# Editing a nanobody against ribosomal protein uL23

A glutamate in a loop of the target stood out at this site, because the backbones of five consecutive binder residues made hydrogen bonds to it. The target was large ribosomal subunit protein uL23 from the TACK group of archaea, and the binder was a nanobody (VHH). All structures and binding outcomes described here were computed, not measured.

Target sequence: MRPEDAIRVIKRPLVTEKTYDPIEKQNKITFIVKEKANKKQIADAIETLYEVEVQSVNTARTVYGKKAYVKLAPASSAADLGSRLGLV

Starting binder: QLQLVETGGGLVKPGGSLRLSCVVSGFGGVQLWNAWVRQAPGKELEWVSDIGIIRGRIYYADSVKGRFTISTDNAKNTLYLQMSSLKPEDTAVYYCARLVYDSGLPYYYWGQGTQVTVSS

Computed backbone of the complex, before any changes:
């Protein structure tokens, strides 16, 4: 997946009181994603856009969009990515 | 804001080589990817190549694979495109672009373009 395609899948990172602690404690970052994106497309887009390795993706639908809970593989750091994106 | 300036375009014969440069200056959020994109006369924009800023992952369009090489020089904040085995169909305005993340949205900054003409 090229970076131009990846930005069509990943809308923005999401940080709330509930998603903040998992960044360091669980190596997870939460994103708002394209509604029709599947878990594989979300993982591929994150790996492309931010040049990280994704371990798993869980999703939940909300009224305002699709949330993706993205766990990074041990070789990648969600804390480092979060710091780079200005989330922590 | 980021400013991108391409140089190195010109007239070259078929089979020739040319190296484009793109100097990036200013500040514009979290910088993620570099790209080269071209537009031939009367045609739509065609993506040429990408290089990632963090790990240097590289993508090429099939039309340029094996002939073009994208690279960077971080000390000079400069992006390059080495073009070899040039063909008349490579004639285009070449733009460099940088994908950034700023204030919740990803988008591209673009240069002004440099003309490459491949003709006998």
């Amino acid at each position: 997946m090229r970076p131009e395609d990846a930005i069509r899948v990943i809308k923005r990172p999401l940080v709330t009181e509930k998603t903040y602690d998992p960044i360091e404690k669980q190596n997870k970052i939460t994103f708002i994603v394209k509604e029709k994106a599947n878990k594989k497309q979300i993982a591929d887009a994150i790996e492309t856009l931010y040049e990280v390795e994704v371990q798993s993706v869980n999703t939940a639908r909300t009224v305002y969009g699709k949330k993706a809970y993205v766990k990074l593989a041990p070789a990648s750091s969600a804390a480092d990515l979060g710091s780079r994106l200005g989330l922590v | 804001q980021l400013q991108l300036v391409e140089t190195g375009g010109g007239l070259v014969k078929p089979g020739g080589s040319l190296r484009l440069s793109c100097v990036v200056s200013g500040f514009g959020g979290v910088q993620l990817w570099n790209a080269w994109v071209r537009q031939a006369p009367g045609k739509e924009l065609e993506w040429v190549s990408d290089i990632g800023i963090i790990r240097g992952r590289i993508y090429y369009a099939d039309s340029v694979k094996g002939r073009f090489t994208i690279s960077t020089d971080n000390a000079k904040n400069t992006l390059y495109l080495q073009m070899s085995s040039l063909k008349p169909e490579d004639t285009a305005v070449y733009y460099c672009a940088r994908l950034v993340y700023d204030s919740g949205l990803p988008y591209y900054y673009w240069g002004q373009g440099t003309q490459v003409t491949v003709s006998s």

Residues are numbered sequentially along each chain, not by an antibody scheme. The binder's CDR2 loop met that glutamate, E51, and also reached the target's N-terminus. CDR1 lay against target residues 48 to 51 and R84, while CDR3 touched target I7, P13 and L85. Each trial was compared with the parent, meaning the best design up to that point.

Trial 1. The edit was R to T at position 55 in CDR2, where arginine rested against target E51 and bonded to it through the backbone. The edit likely left complex formation unaffected, and the parent stayed. Threonine kept both contacts and added a hydrogen bond to E51, but a few others disappeared, including the bond from binder G56. Gains and losses may have roughly cancelled.

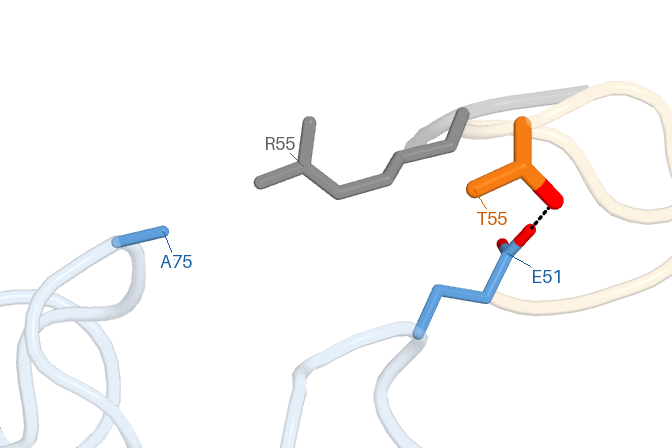
R to T at position 55, with the old side chain in gray, the new one in orange, and target E51 and A75 in blue. Dashes in these pictures mark polar contacts in a single prediction; the description keeps to bonds found in a majority of the models.

Trial 2. G to K at position 52 replaced a CDR2 glycine that only grazed target E51. With lysine, the binder was predicted to bind much less readily, and the edit was dropped. No reliable bound arrangement emerged, so contacts could not explain the result. Glycine fits tight spaces and unusual backbone angles, and the loop may have needed either property.

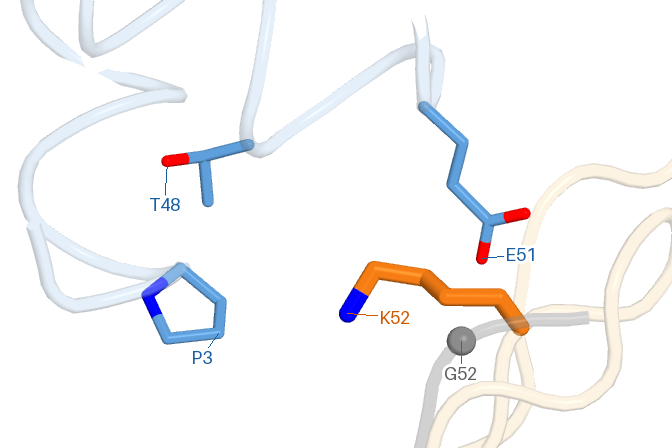
G to K at position 52, with target P3, T48 and E51.

Trial 3. L to N at position 99 changed a CDR3 leucine that lay against target I7. This was expected to lower affinity sharply, and leucine stayed. Asparagine made no lasting contact with the target, and binder I54 also lost touch with target R84. A polar amide was probably a poor partner for the hydrocarbon side chain of I7.

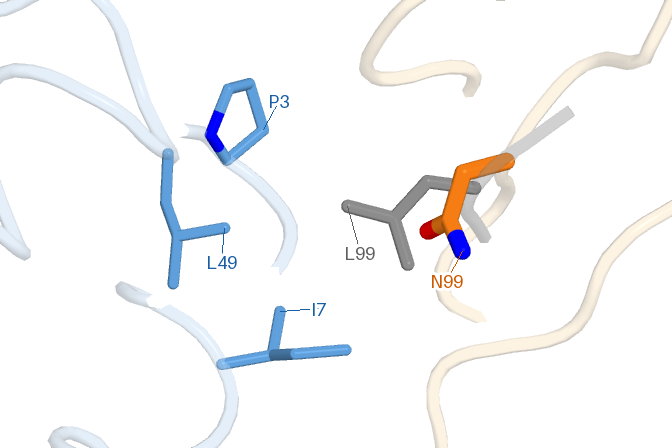
L to N at position 99, with target P3, I7 and L49.

Trial 4. The edit was W to I at position 33 in CDR1. Tryptophan touched target P3, T48 and E51 and hydrogen-bonded to the backbone of T48 and L49. Isoleucine likely disfavored complex formation and was not kept. It reached only P3, and binder L32, W47 and Y59 lost contacts too. The smaller side chain apparently could replace neither the broad indole ring nor its hydrogen bonding.

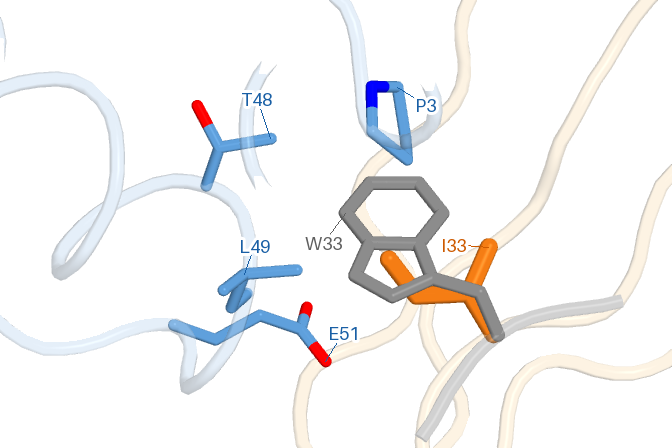
W to I at position 33, with target P3, T48, L49 and E51.

Trial 5. R to G at position 55 removed the side chain that leaned on target E51. The binder was predicted to bind about as before, so the parent was unchanged. Glycine kept the backbone bond to E51. Binder R57 gained contact with target E47 and T48, while binder W33 lost contact with E51. Together with trial 1, this suggested that the side chain at 55 mattered little.

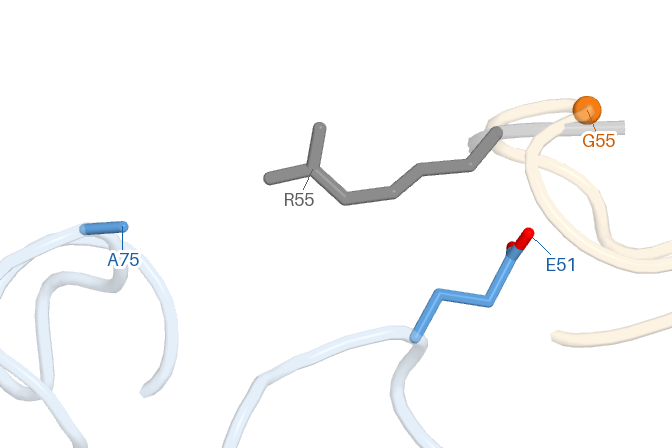
R to G at position 55, with target E51 and A75.

Trial 6. L to N at position 32 altered a CDR1 leucine nestled against target L49 and Y50. The edit was expected to lower affinity and was set aside. Asparagine traded that packing for a hydrogen bond to the L49 backbone, and neighboring binder W33 lost its own bond there. The new polar contact probably did not repay the loss of hydrophobic burial.

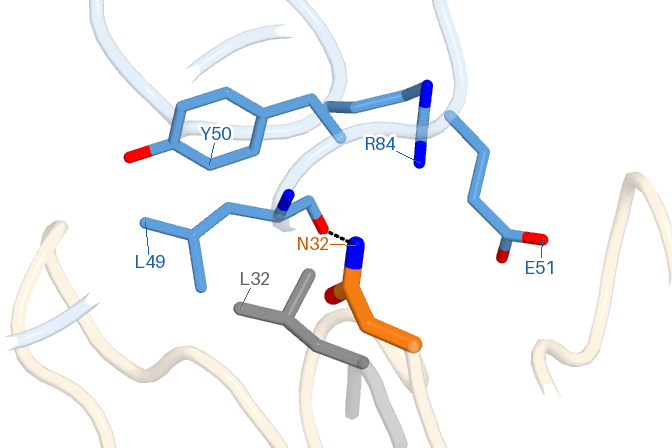
L to N at position 32, with target L49, Y50, E51 and R84.

Trial 7. R to K at position 57 changed a CDR2 residue whose backbone bonded to target E51. Complex formation was likely unaffected, and the parent stayed. Lysine preserved the positive charge but only brushed E51. Losing that bond may have been tolerable because the rest of the loop still held the glutamate.

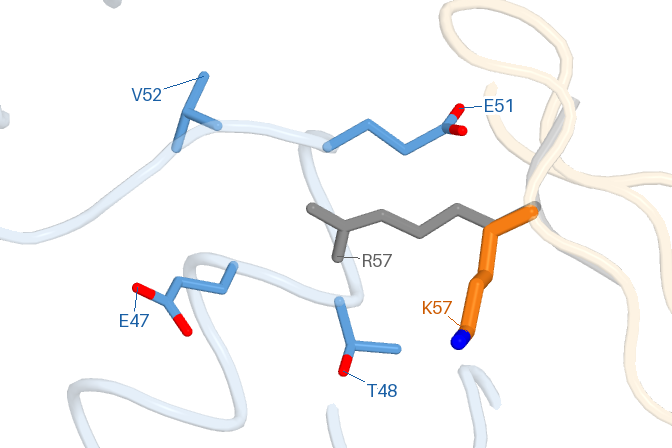
R to K at position 57, with target E47, T48, E51 and V52.

Trial 8. D to V at position 50 replaced a CDR2 aspartate that formed a salt bridge with target R2 and touched P3. The modelled binder now bound far less readily, and aspartate was retained. Valine still touched P3, but the bridge was gone, as was the bond from binder Y59 to the backbone of target M1. Leaving R2 without its charged partner was the likely cost.

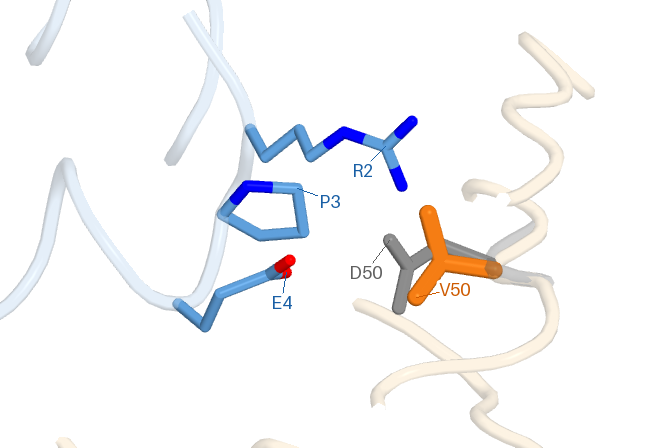
D to V at position 50, with target R2, P3 and E4.

Trial 9. The edit was I to R at position 54 in CDR2, where isoleucine touched target E51 and R84 and made a backbone bond to E51. Arginine was expected to raise affinity, and this design became the parent. It kept those contacts and added a salt bridge to target D80. That pairing apparently outweighed any repulsion from the positive R84 close by.

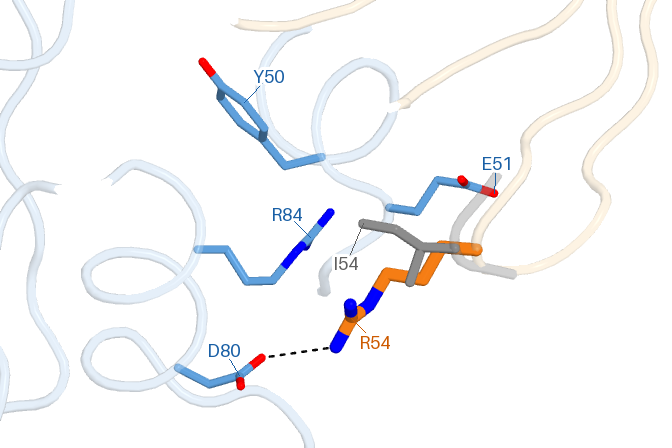
I to R at position 54, with target Y50, E51, D80 and R84.

Trial 10. W to L at position 33 replaced the tryptophan that, in this parent, touched target P3, T48 and E51 and bonded to the T48 backbone. The edit likely disfavored complex formation strongly and was discarded. The binder could not be placed with confidence, leaving no contacts to interpret. Since isoleucine had also fared poorly, hydrophobicity alone seemed insufficient here.

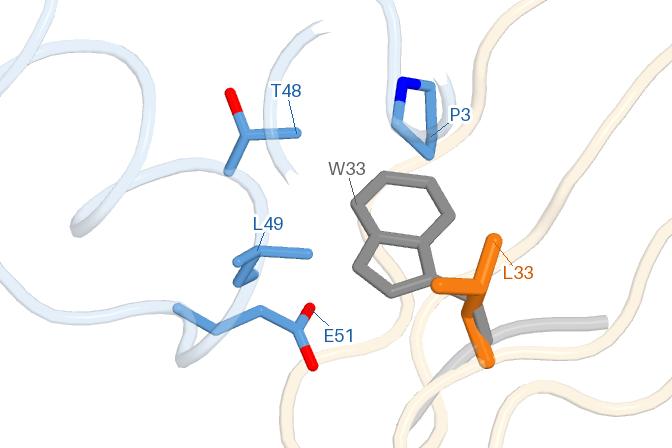
W to L at position 33, with target P3, T48, L49 and E51.

Trial 11. Two edits came together, I to N at position 53 and R to E at position 54. Both old residues made backbone bonds to target E51, and R54 also bridged to target D80 while lying against R84. With both edits, the binder was predicted to bind more readily and became the parent. The backbone bonds persisted, E54 formed a salt bridge with R84, and binder Y108 gained a bond to the backbone of target E4, although binder D50 now sat near that residue's like charge. Turning repulsion from R84 into attraction plausibly helped, but neither edit was tested alone.

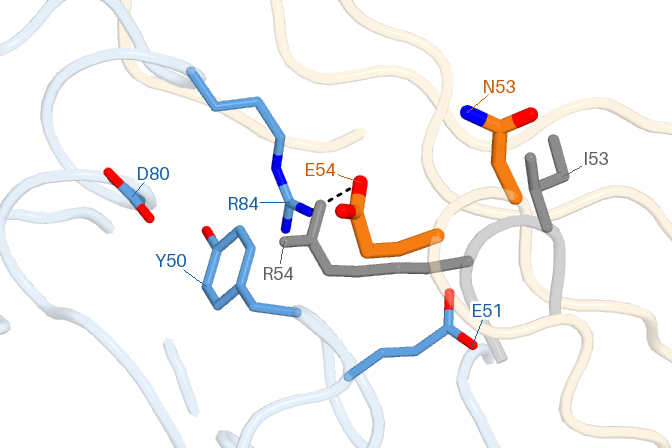
I to N at position 53 and R to E at position 54, with target Y50, E51, D80 and R84.

Trial 12. V to W at position 30 in CDR1 was paired with E to L at position 54. Valine scarcely reached target R84, whereas glutamate bridged to it and also contacted target E51. The pair was expected to lower affinity and was not carried forward. Tryptophan spread over target Y50, L81, R84 and L85, leucine kept only the E51 contacts, and binder Y101 lost target P13. The missing salt bridge may have outweighed the added packing, though the tryptophan could itself have been unfavorable.

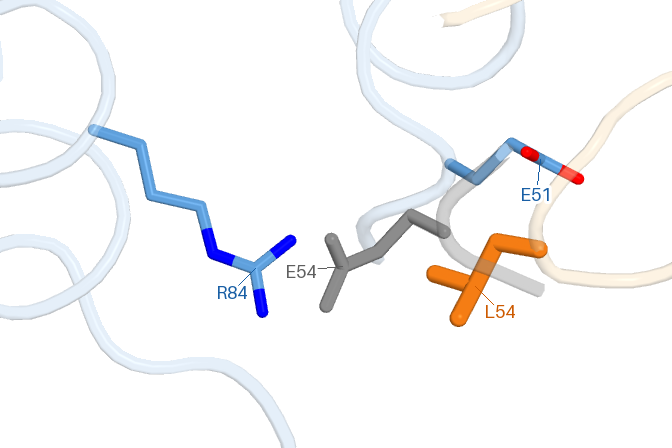
E to L at position 54, with target E51 and R84.

Trial 13. Y to L at position 101 changed a CDR3 tyrosine that sat against target P13 and L85. The edit likely disfavored complex formation, and tyrosine stayed. Leucine kept L85 and picked up target Y50 but no longer touched P13. The shorter side chain probably could not span the same surface.

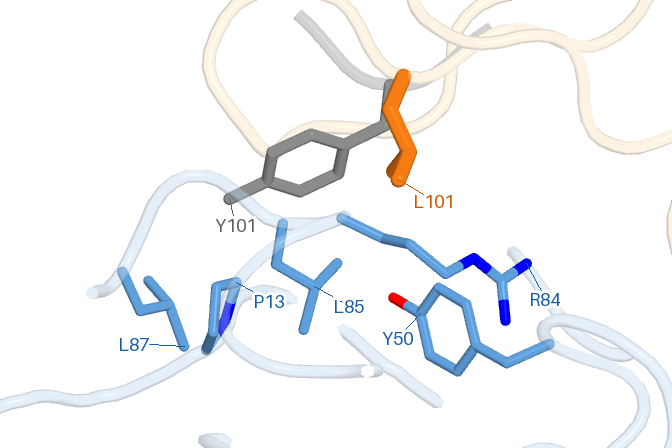
Y to L at position 101, with target P13, Y50, R84, L85 and L87.

Trial 14. Y to W at position 101 put a larger ring where tyrosine met target P13 and L85. The binder was predicted to bind less readily, and the parent stood. Tryptophan kept both contacts, added target Y50 and hydrogen-bonded to the L85 backbone, so the contacts did not explain the decline. Touching more of the target did not guarantee a better design.

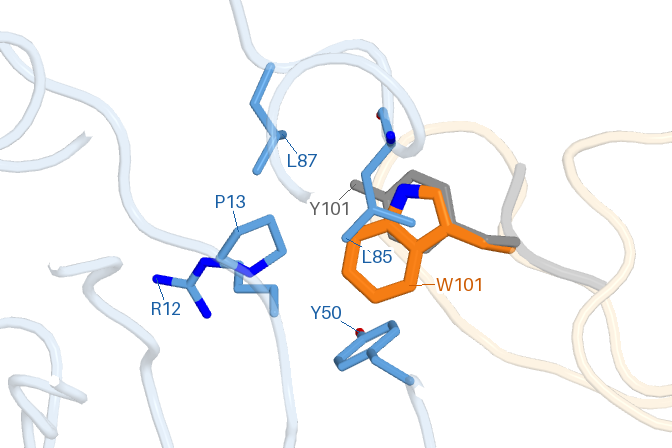
Y to W at position 101, with target R12, P13, Y50, L85 and L87.

Trial 15. P to Y at position 106 replaced a CDR3 proline that touched only target I7. The edit was expected to raise affinity, and it entered the parent. Tyrosine lay against target I7, I10, K11, L49 and Y50 and made a hydrogen bond to Y50. It seemed to fill a largely hydrophobic patch that proline had left open, while offering a polar group to the target's tyrosine.

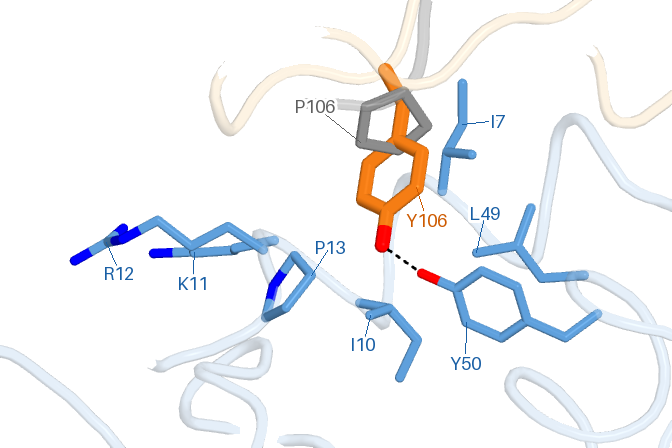
P to Y at position 106, with target I7, I10, K11, L49 and Y50.

Trial 16. D to Y at position 50 exchanged the binder aspartate that paired with target R2 and touched P3. This likely disfavored complex formation and was not kept. The new tyrosine covered target R2, P3 and E4 and hydrogen-bonded to E4, but the salt bridge vanished and binder Y59 lost its contacts with the target's first three residues. As with valine, a neutral side chain seemed unable to stand in for the negative charge.

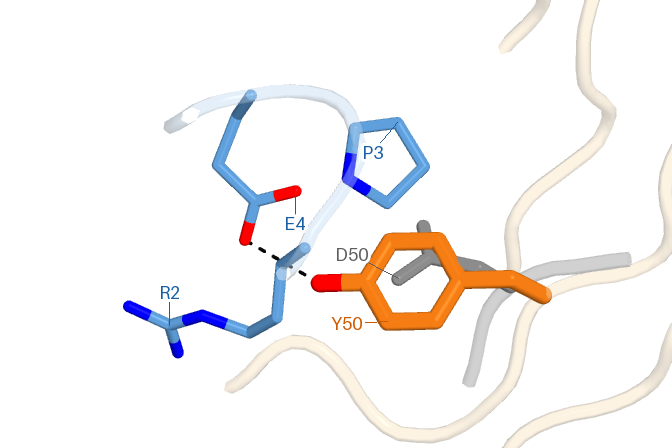
D to Y at position 50, with target R2, P3 and E4.

Trial 17. Y to F at position 106 removed the hydroxyl from the tyrosine that touched target I7, I10, K11 and L49 and bonded to target Y50. The modelled binder now bound less readily, so tyrosine was retained. Phenylalanine touched only I7 and L49. The hydroxyl probably both supplied the hydrogen bond and held the ring against the wider patch.

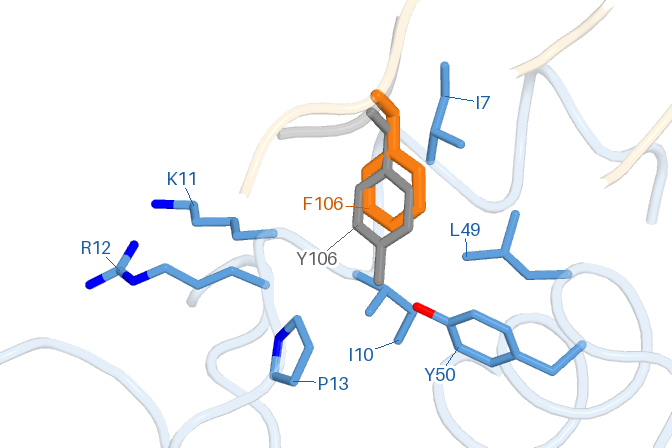
Y to F at position 106, with target I7, I10, K11, L49 and Y50.

The best design overall came from trial 15. It carried I to N at position 53, I to E at position 54 and P to Y at position 106. Its predicted binding was far better than that of the starting binder, and its interface was modelled with confidence.

Final binder: QLQLVETGGGLVKPGGSLRLSCVVSGFGGVQLWNAWVRQAPGKELEWVSDIGNERGRIYYADSVKGRFTISTDNAKNTLYLQMSSLKPEDTAVYYCARLVYDSGLYYYYWGQGTQVTVSS

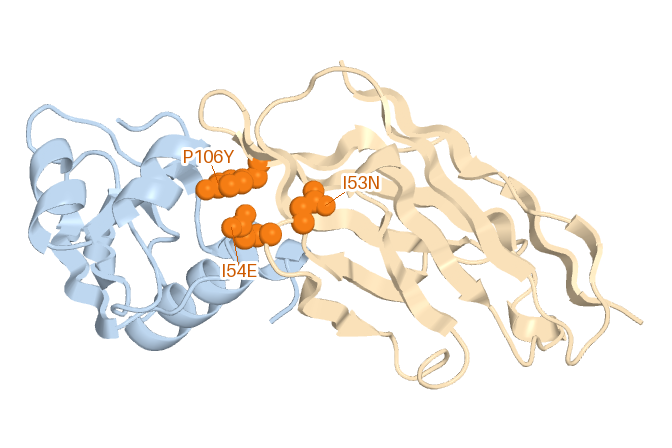
The whole final complex, with the target in pale blue, the binder in pale orange and the side chains that differ from the start as orange spheres.

For this target, the predictions favored a hydrophobic center with well-placed hydrogen bonds. On the binder, that meant tryptophan at 33 against target P3 and T48, leucine at 32 against target L49 and Y50, and leucine at 99 against target I7. Tyrosine was preferred at 101, across target P13 and L85, and at 106, where it could bond to target Y50.

Around that center, they favored complementary charges. Aspartate at binder position 50 paired with target R2, and a charged residue suited 54, with the best design using glutamate against target R84 alongside asparagine at 53. Target E51 was held mainly by the backbone of binder residues 53 to 57, and the side chains tried at 55 and 57 made little difference.

The predictions argued against lysine in place of binder G52, asparagine at 32 or 99, aliphatic residues at 33, neutral residues at 50, leucine or tryptophan at 101, and loss of the hydroxyl at 106. Added bulk was favored at 106, where it extended the existing packing, but not in the designs that gave up a salt bridge.